A methionine set among acidic residues was the most distinctive feature of this site on mouse mitochondrial acyl carrier protein. It lay on a mostly helical surface of mixed hydrophobic and charged side chains, and the binder facing it was a 126-residue nanobody.

Target sequence: SDAPPLTLDGIKDRVLYVLKLYDKIDPEKLSVNSHFMKDLGLDSLDQVEIIMAMEDEFGFEIPDIDAEKLMCPQEIVDYIADKKDVYE

Starting nanobody: QVQLVETGGGLVQPGGSLRLSCTASGFTLSDYDNRWVRQAPGKGLEWLSGINASGRVTTYADSVKGRFTISRDNAKNTLYLQMNSLQPDDTAVYFCAATVPISLLRRYRGAKSSYWGQGTQVTVSS

Backbone model:
């Protein structure tokens, strides 16, 4: 579409980039496995804001039933990769 | 009319420096998170650096940390990227972008949440 071909590394970089600028996340605590609530101190409304940011970044909607299961950057990366048929 | 325009690209020898500028028209750059990304020939987009709307947080990709510096002049509505110690691997088209801060996305539902420039070419070659 309007972006270069997606790769797994590219998805991960974009997910982490979006999160690094979120005012409520300390960038020094952020890793692909950092749990939004347990490790980063966020609440469920913050998680919803994060999902909205990912929908905007990647250009598609994430149904609520799927979104509520995404609690760390790696889970978001895996979800997007699966939905965009990215294997490498 | 809303746009971002990058300038300052060009040809430079290895070890050299360039300063990129990104000027916004039609909107206030500091109402948004800002970032620099690049695209090398045949590769995907690589995130380089970001500064949040307030200017309080700046971040850098490991590949450019210590060599590149992001800054913003709110009076000139312009984002900058100072690039030092350039190497051939830094050859790419460089883009700036402005994105609605995550904490404000609910307010911007149904509206355009990001703006991108058209890019400026940086070539590092001896």
């Amino acid at each position: 579409s309007d972006a270069p071909p997606l790769t797994l590394d590219g998805i991960k970089d974009r997910v982490l980039y979006v999160l690094k600028l979120y005012d409520k996340i300390d960038p020094e605590k952020l890793s692909v496995n950092s749990h939004f609530m347990k490790d980063l101190g966020l609440d469920s409304l913050d998680q919803v804001e994060i999902i909205m940011a990912m929908e905007d970044e990647f250009g598609f909607e994430i149904p609520d039933i799927d979104a509520e299961k995404l609690m760390c950057p790696q889970e978001i990366v895996d979800y997007i990769a699966d939905k965009k048929d990215v294997y490498e | 009319q809303v746009q971002l325009v990058e300038t300052g690209g060009g040809l430079v020898q290895p070890g050299g420096s360039l300063r990129l500028s990104c000027t916004a028209s039609g909107f206030t750059l500091s109402d948004y998170d800002n970032r620099w990304v690049r695209q090398a020939p045949g590769k995907g987009l690589e995130w380089l650096s970001g500064i949040n709307a307030s200017g309080r947080v700046t971040t850098y990709a490991d590949s450019v940390k210590g060599r590149f510096t992001i800054s913003r002049d709110n009076a000139k509505n312009t984002l900058y990227l100072q690039m030092n110690s350039l190497q051939p691997d830094d050859t790419a088209v460089y883009f700036c972008a402005a994105t609605v801060p995550i904490s404000l996305l609910r307010r911007y539902r149904g509206a355009k949440s990001s703006y991108w420039g058209q890019g400026t070419q940086v070539t590092v070659s001896s």

All structures and effects on binding came from computation, not experiment. Numbering ran sequentially along each chain, without an antibody scheme.

At the start, the nanobody's CDR3 laid Ile102 against target Val18, Tyr22, Glu49 and Ala53, with binder Leu105 and Arg106 on the methionine, Met52. In CDR1, Arg35 formed a salt bridge with target Glu57. Each trial modified the best nanobody so far, the template, and substitutions were carried forward only if they improved on it.

## Trial 1: Position 105

Leucine 105 to arginine was modeled first, and it appeared to leave binding unaffected. The arginine preserved this CDR3 position's contacts with target Met52 and Ala53 and added a salt bridge to Asp56, while binder Trp47 reached target Arg14 and Glu57. The cost of desolvating the charges may have offset these gains.

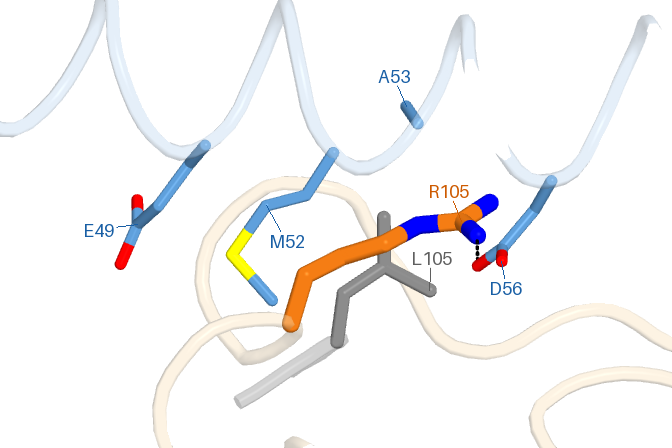
Leucine 105 (gray) to arginine (orange), with target Glu49, Met52, Ala53 and Asp56 in blue. Here and below, any dashes link polar atoms that lie close in one sampled model; the text counts only contacts that most of the models share.

## Trial 2: Position 109

Arginine 109 to leucine likely left complex formation unchanged in the model. This CDR3 arginine had only grazed target Met52, and leucine found no lasting partner, so there was probably little to gain or lose here.

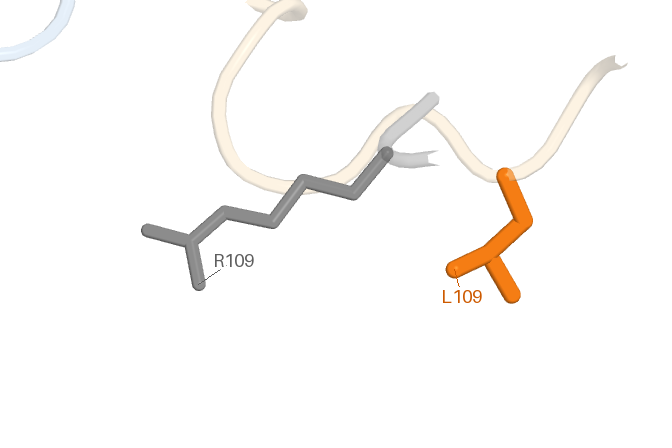
Arginine 109 to leucine, old binder overlaid on the new pose, with no target residue nearby.

## Trial 3: Position 34

With asparagine 34 to methionine, predicted engagement was comparable to the template's. The CDR1 asparagine had brushed target Leu21, whereas methionine made no consistent contact. Neighboring binder Asp33 also came off Leu21, at no apparent cost.

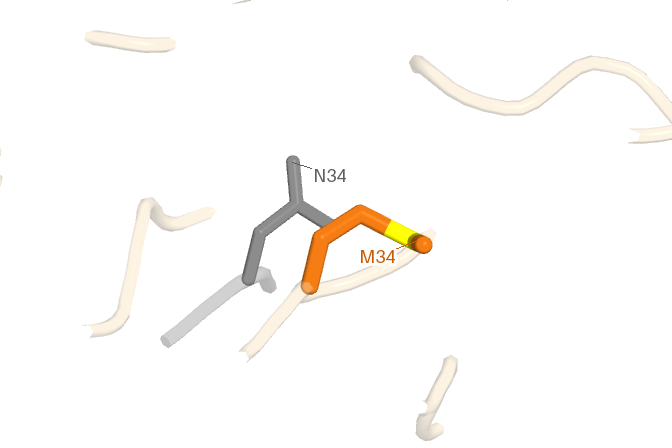
Asparagine 34 to methionine, with no target residue close enough to draw.

## Trial 4: Position 33

After aspartate 33 to asparagine, the binder showed a loss in predicted affinity. Aspartate had rested on target Leu21, but the variant could not be placed reliably. Since that contact had seemed dispensable in trial 3, and asparagine has nearly the same shape, I suspected that the carboxylate itself mattered.

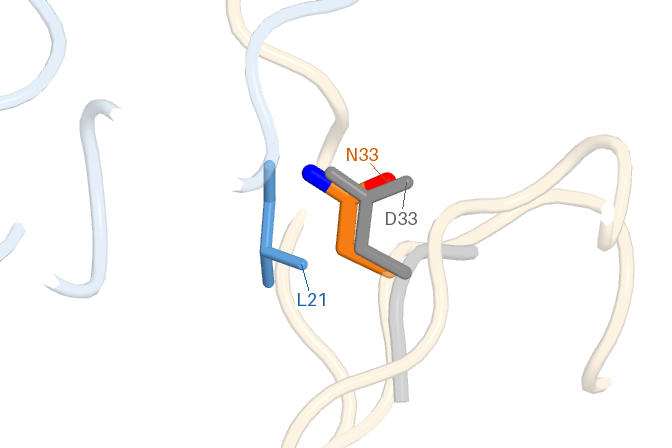
Aspartate 33 to asparagine, beside target Leu21.

## Trial 5: Positions 33, 100 and 113

The calculation placed aspartate 33 to asparagine, valine 100 to proline and serine 113 to leucine, taken together, below the template. In CDR3, Val100 had lacked a regular partner and Ser113 had hydrogen-bonded to target Asp56. No dependable binding mode emerged, but the asparagine alone had already had that effect, so the other two could not be judged.

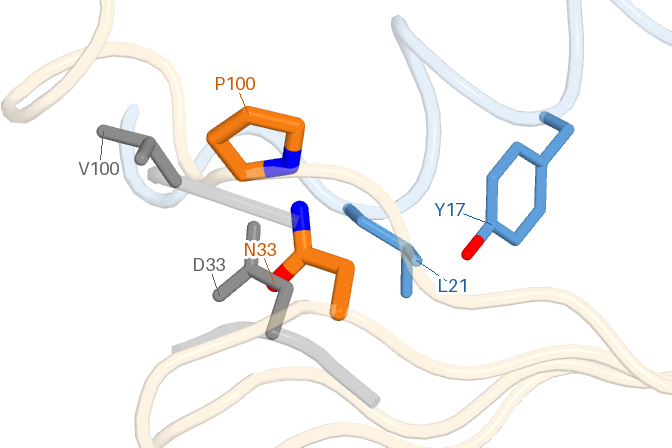
Aspartate 33 to asparagine and valine 100 to proline, with target Tyr17 and Leu21.

## Trial 6: Positions 33, 52 and 103

Modeled together, aspartate 33 to isoleucine, asparagine 52 to histidine and serine 103 to asparagine appeared to impair binding. The original residues, one from each CDR, had lain along target Leu21 through Asp23. The variant's placement was uncertain; losing binder Asp33 was again a plausible cause, though not an isolated one.

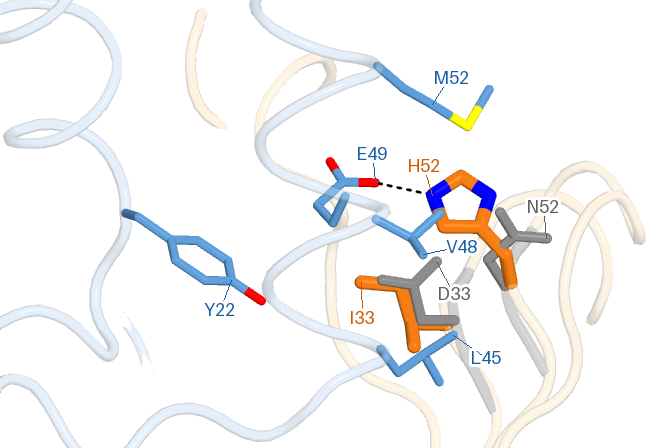
Asparagine 52 to histidine and aspartate 33 to isoleucine, old binder overlaid on the new pose, with target Tyr22, Glu49 and Met52.

## Trial 7: Position 57

Valine 57 to leucine was predicted to favor complex formation. This CDR2 valine had only skimmed target Lys20 and Pro27, while leucine settled against Leu21 and Pro27. Being one carbon longer probably let it reach these nonpolar side chains. The variant became the template.

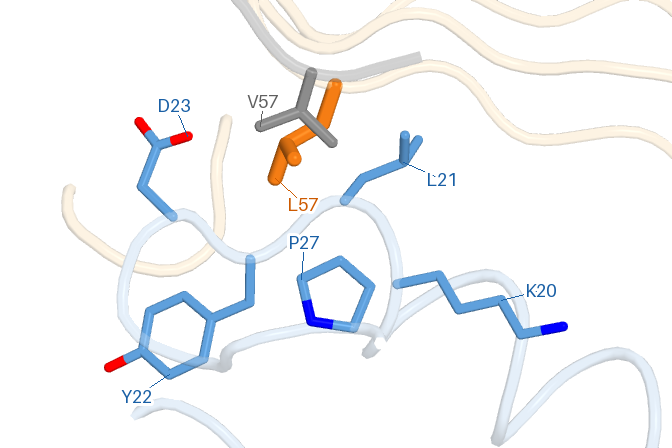
Valine 57 to leucine, with target Lys20, Leu21 and Pro27.

## Trial 8: Positions 56, 57 and 113

The combined effect of arginine 56 to lysine, leucine 57 to valine and serine 113 to leucine was slightly reduced computed engagement. Lysine gave up the arginine's salt bridge and hydrogen bond to target Asp23, valine fell short of Leu21 and Pro27, and the new leucine leaned on Asp56. Undoing the previous gain seemed the simplest explanation.

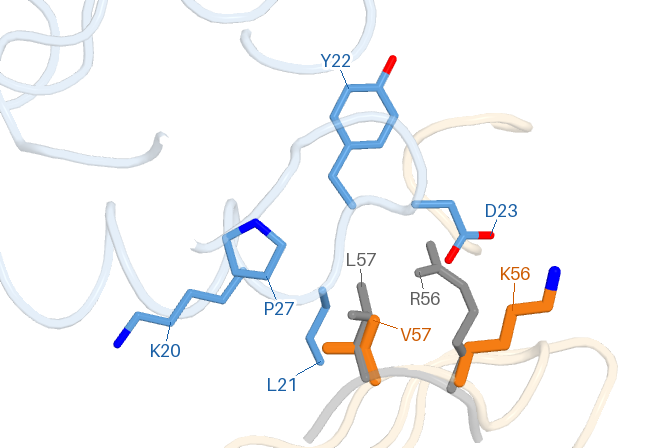
Leucine 57 to valine and arginine 56 to lysine, with target Leu21, Asp23 and Pro27.

## Trial 9: Position 56

After arginine 56 to lysine alone, predicted affinity matched the template's. The salt bridge to target Asp23 and the hydrogen bond to its backbone disappeared, as did a bond from binder Asn52, while binder Leu57 moved against Asp23. These polar links apparently added little net stability, perhaps because water competed for them.

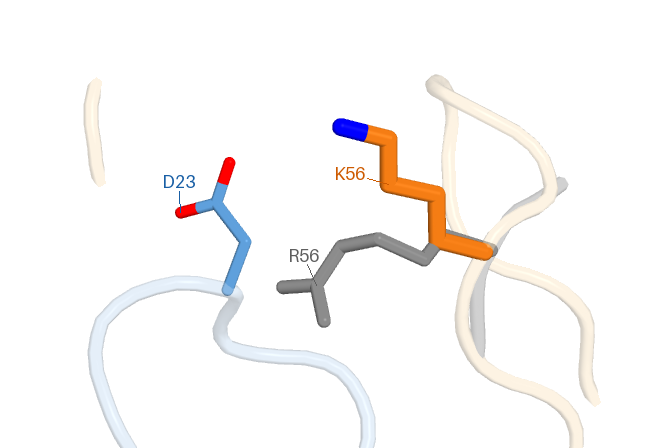
Arginine 56 to lysine, with target Asp23.

## Trial 10: Position 106

The prediction put arginine 106 to isoleucine slightly below the template. Isoleucine stayed against target Glu49 and Met52 and also reached Leu45, but could not replace the salt bridge to Glu49. The added hydrophobic contact seemingly did not quite repay the lost charge pairing.

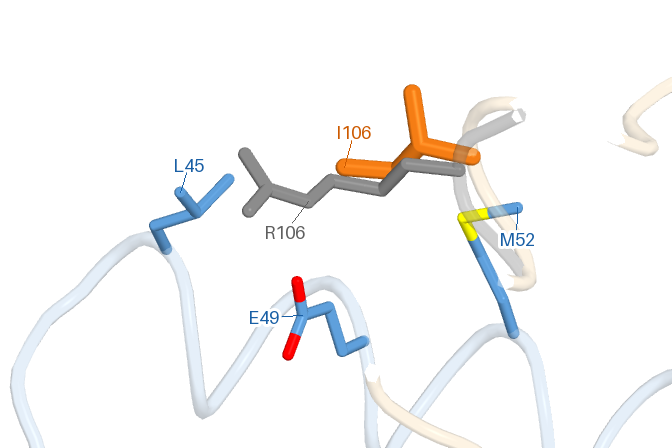
Arginine 106 to isoleucine, with target Leu45, Glu49 and Met52.

## Trial 11: Positions 56, 57 and 113

Arginine 56 to lysine, leucine 57 to isoleucine and serine 113 to leucine were modeled together and appeared to leave binding unchanged. Lysine again let go of target Asp23, isoleucine only grazed Lys20 and Leu21, and the new leucine met Asp56. This sequence differed from trial 8 only at position 57, hinting that isoleucine served a little better than valine, although its sparse contacts did not explain why.

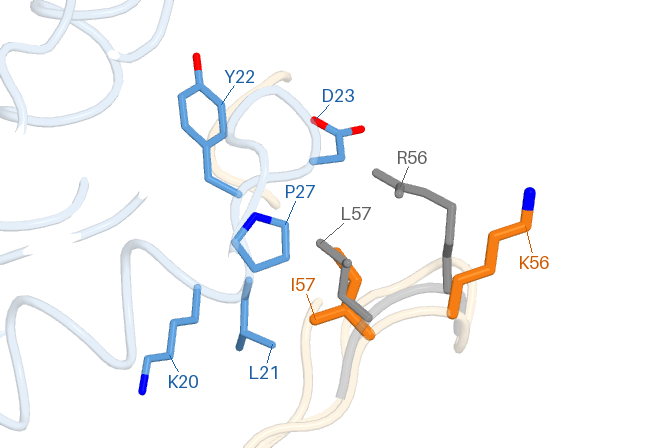
Leucine 57 to isoleucine and arginine 56 to lysine, with target Lys20, Leu21 and Asp23.

## Trial 12: Position 102

Isoleucine 102 to leucine strongly disfavored complex formation in the model. Isoleucine had nestled among target Val18, Tyr22, Glu49 and Ala53, and with leucine no trustworthy arrangement remained. As the two are isomers, this spot probably required a particular shape, possibly beta branching, as well as hydrophobicity.

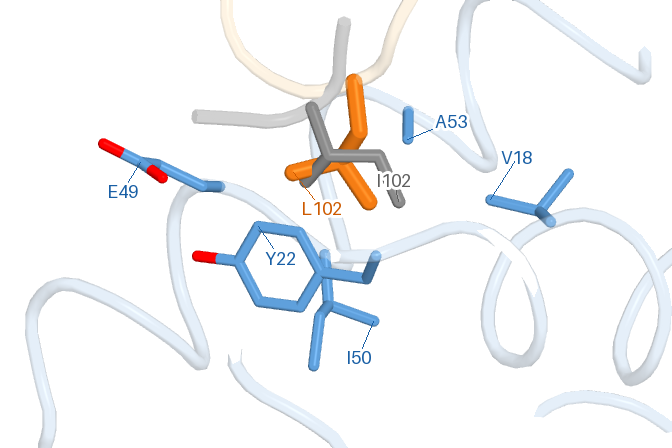
Isoleucine 102 to leucine, with target Val18, Tyr22, Glu49, Ile50 and Ala53.

## Trial 13: Position 103

With serine 103 to arginine, predicted engagement was reduced. Serine had lightly touched target Tyr22 and Glu49. Arginine instead formed a salt bridge with target Asp23, and binder Leu57 lost its hold on target Leu21 and Pro27. Accommodating the long side chain may have disturbed the fit by more than the ion pair was worth.

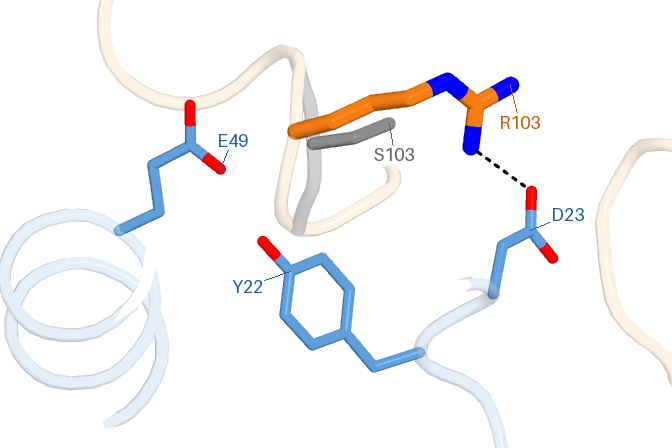
Serine 103 to arginine, with target Tyr22, Asp23 and Glu49.

## Trial 14: Positions 35, 57 and 59

After arginine 35 to tyrosine, leucine 57 to arginine and threonine 59 to glutamine, computed affinity fell. The old residues had supplied, respectively, the salt bridge to target Glu57, packing against Leu21 and Pro27, and contact with Lys20. The new complex was too uncertain to interpret, and no single substitution could be blamed.

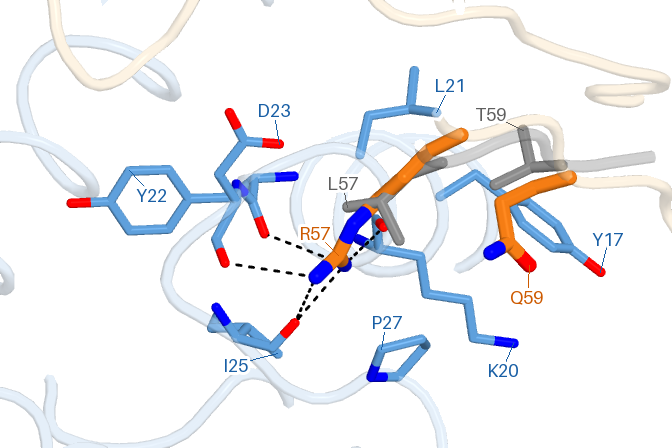
Leucine 57 to arginine and threonine 59 to glutamine, with target Tyr17, Lys20, Leu21 and Pro27.

## Trial 15: Positions 52, 103 and 106

The calculation placed the combination of asparagine 52 to methionine, serine 103 to lysine and arginine 106 to tyrosine far below the template. It removed a hydrogen-bond partner of target Asp23 and a charge partner of Glu49, and put a long side chain where serine had skirted Tyr22. Any of these could have contributed, and no credible geometry emerged to distinguish them.

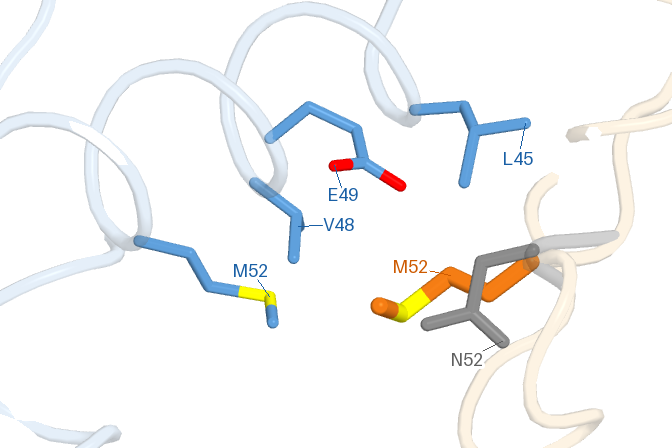
Asparagine 52 to methionine, old binder overlaid on the new pose, with target Leu45, Val48, Glu49 and Met52.

## Trial 16: Positions 103, 112 and 113

Serine 103 to glycine, lysine 112 to glutamine and serine 113 to leucine were together predicted to favor complex formation. Where Ser103 had made only glancing contact, the backbone of binder Gly103, Leu104 and Leu105 now hydrogen-bonded to target Glu49. Binder Ile102 traded target Val18 for Ile50, binder Leu113 lay against target Asp56, and position 112 remained without a partner.

Glycine's flexibility may have let the loop turn its amides toward the carboxylate, a familiar way of holding an anion. It was never tested alone, however, and all three substitutions entered the template.

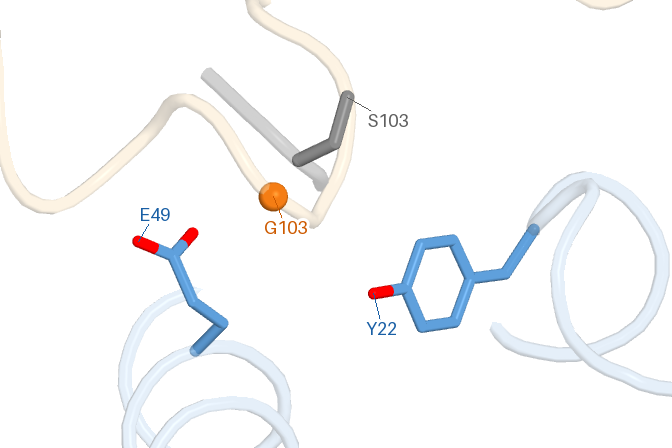
Serine 103 to glycine, with target Tyr22 and Glu49.

## Trial 17: Position 105

On this template, leucine 105 to arginine greatly reduced predicted engagement. As in trial 1, arginine stayed on target Met52 and Ala53 and paired with Asp56. This time, binder Leu104 and Arg106 lost their backbone bonds to target Glu49, and binder Ser114 lost its bond to target Asp56. A once harmless substitution had probably become costly because there was now a hydrogen-bond network to disrupt.

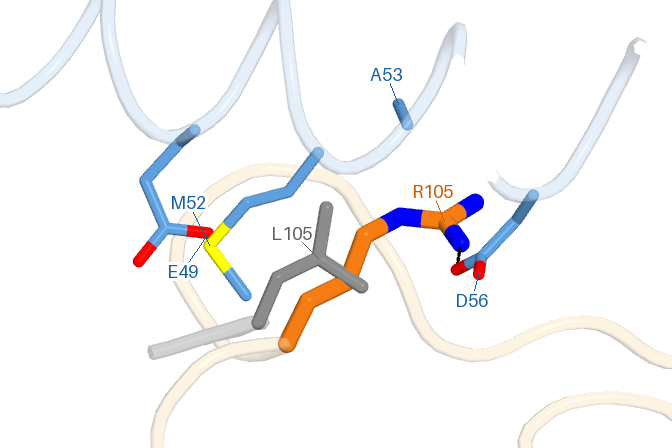
Leucine 105 to arginine, with target Glu49, Met52, Ala53 and Asp56.

## Trial 18: Positions 52, 102 and 106

Modeled together, asparagine 52 to tyrosine, isoleucine 102 to valine and arginine 106 to histidine appeared to impair binding severely. The asparagine had hydrogen-bonded to target Leu21 and Asp23, and the other two had rested on the helix bearing Glu49. The variant could not be positioned with confidence. Valine may have underfilled the isoleucine's space, but its effect was not separable.

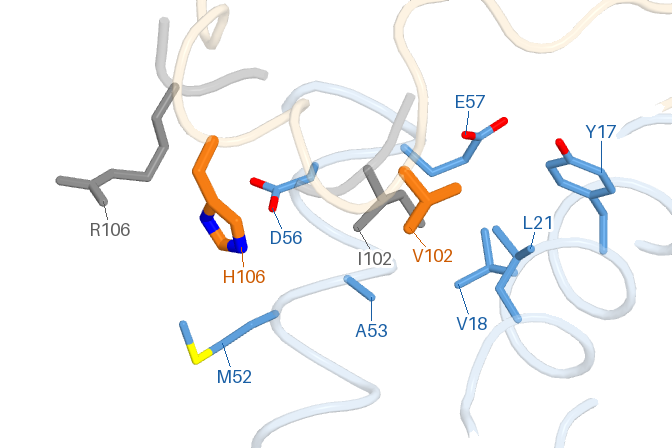
Isoleucine 102 to valine and arginine 106 to histidine, old binder overlaid on the new pose, with target Val18, Met52 and Ala53.

## Trial 19: Position 59

The prediction put threonine 59 to tyrosine far above the template. This CDR2 threonine had contacted only target Lys20, whereas tyrosine spanned Tyr17, Lys20 and Leu21. Binder Arg35 also gained contact with target Leu21, and binder Trp47 with target Arg14. The broad ring probably suited the aromatic and aliphatic surface of this helix, and the substitution was kept.

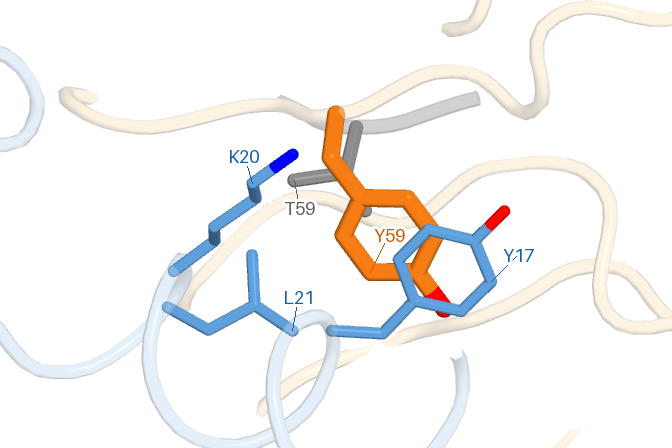
Threonine 59 to tyrosine, with target Tyr17, Lys20 and Leu21.

## The resulting nanobody

The best design came from trial 19 and carried Leu57, Tyr59, Gly103, Gln112 and Leu113. It was predicted to bind far better than the starting nanobody, with a confidently modeled interface.

Final sequence: QVQLVETGGGLVQPGGSLRLSCTASGFTLSDYDNRWVRQAPGKGLEWLSGINASGRLTYYADSVKGRFTISRDNAKNTLYLQMNSLQPDDTAVYFCAATVPIGLLRRYRGAQLSYWGQGTQVTVSS

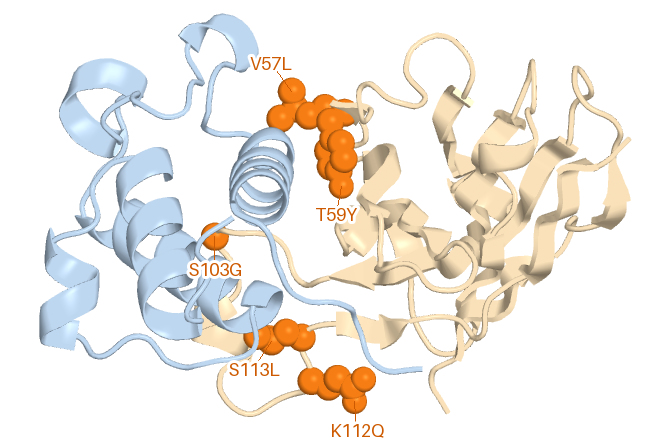
The final complex, target pale blue and binder pale orange, with substituted side chains as orange spheres.

## What the target wanted

The predictions favored close packing on two target helices. Around target Tyr17, Lys20, Leu21 and nearby Pro27, they preferred an aromatic ring at binder position 59 and leucine's reach at 57. Along target Glu49 to Ala53, they favored isoleucine at binder position 102, leucine at 105 and, more mildly, arginine at 106. The best designs also held target Glu49 through the CDR3 backbone, with glycine at 103. Binder Asp33 appeared worth preserving, as did Arg35 opposite target Glu57 and Asn52 opposite target Asp23, although those two were changed only in combinations.

The predictions argued against assuming that conservative substitutions were safe at binder positions 33 and 102. They also discouraged adding arginine at 103 or 105 simply because the target was acidic: each formed a salt bridge, yet neither improved modeled binding.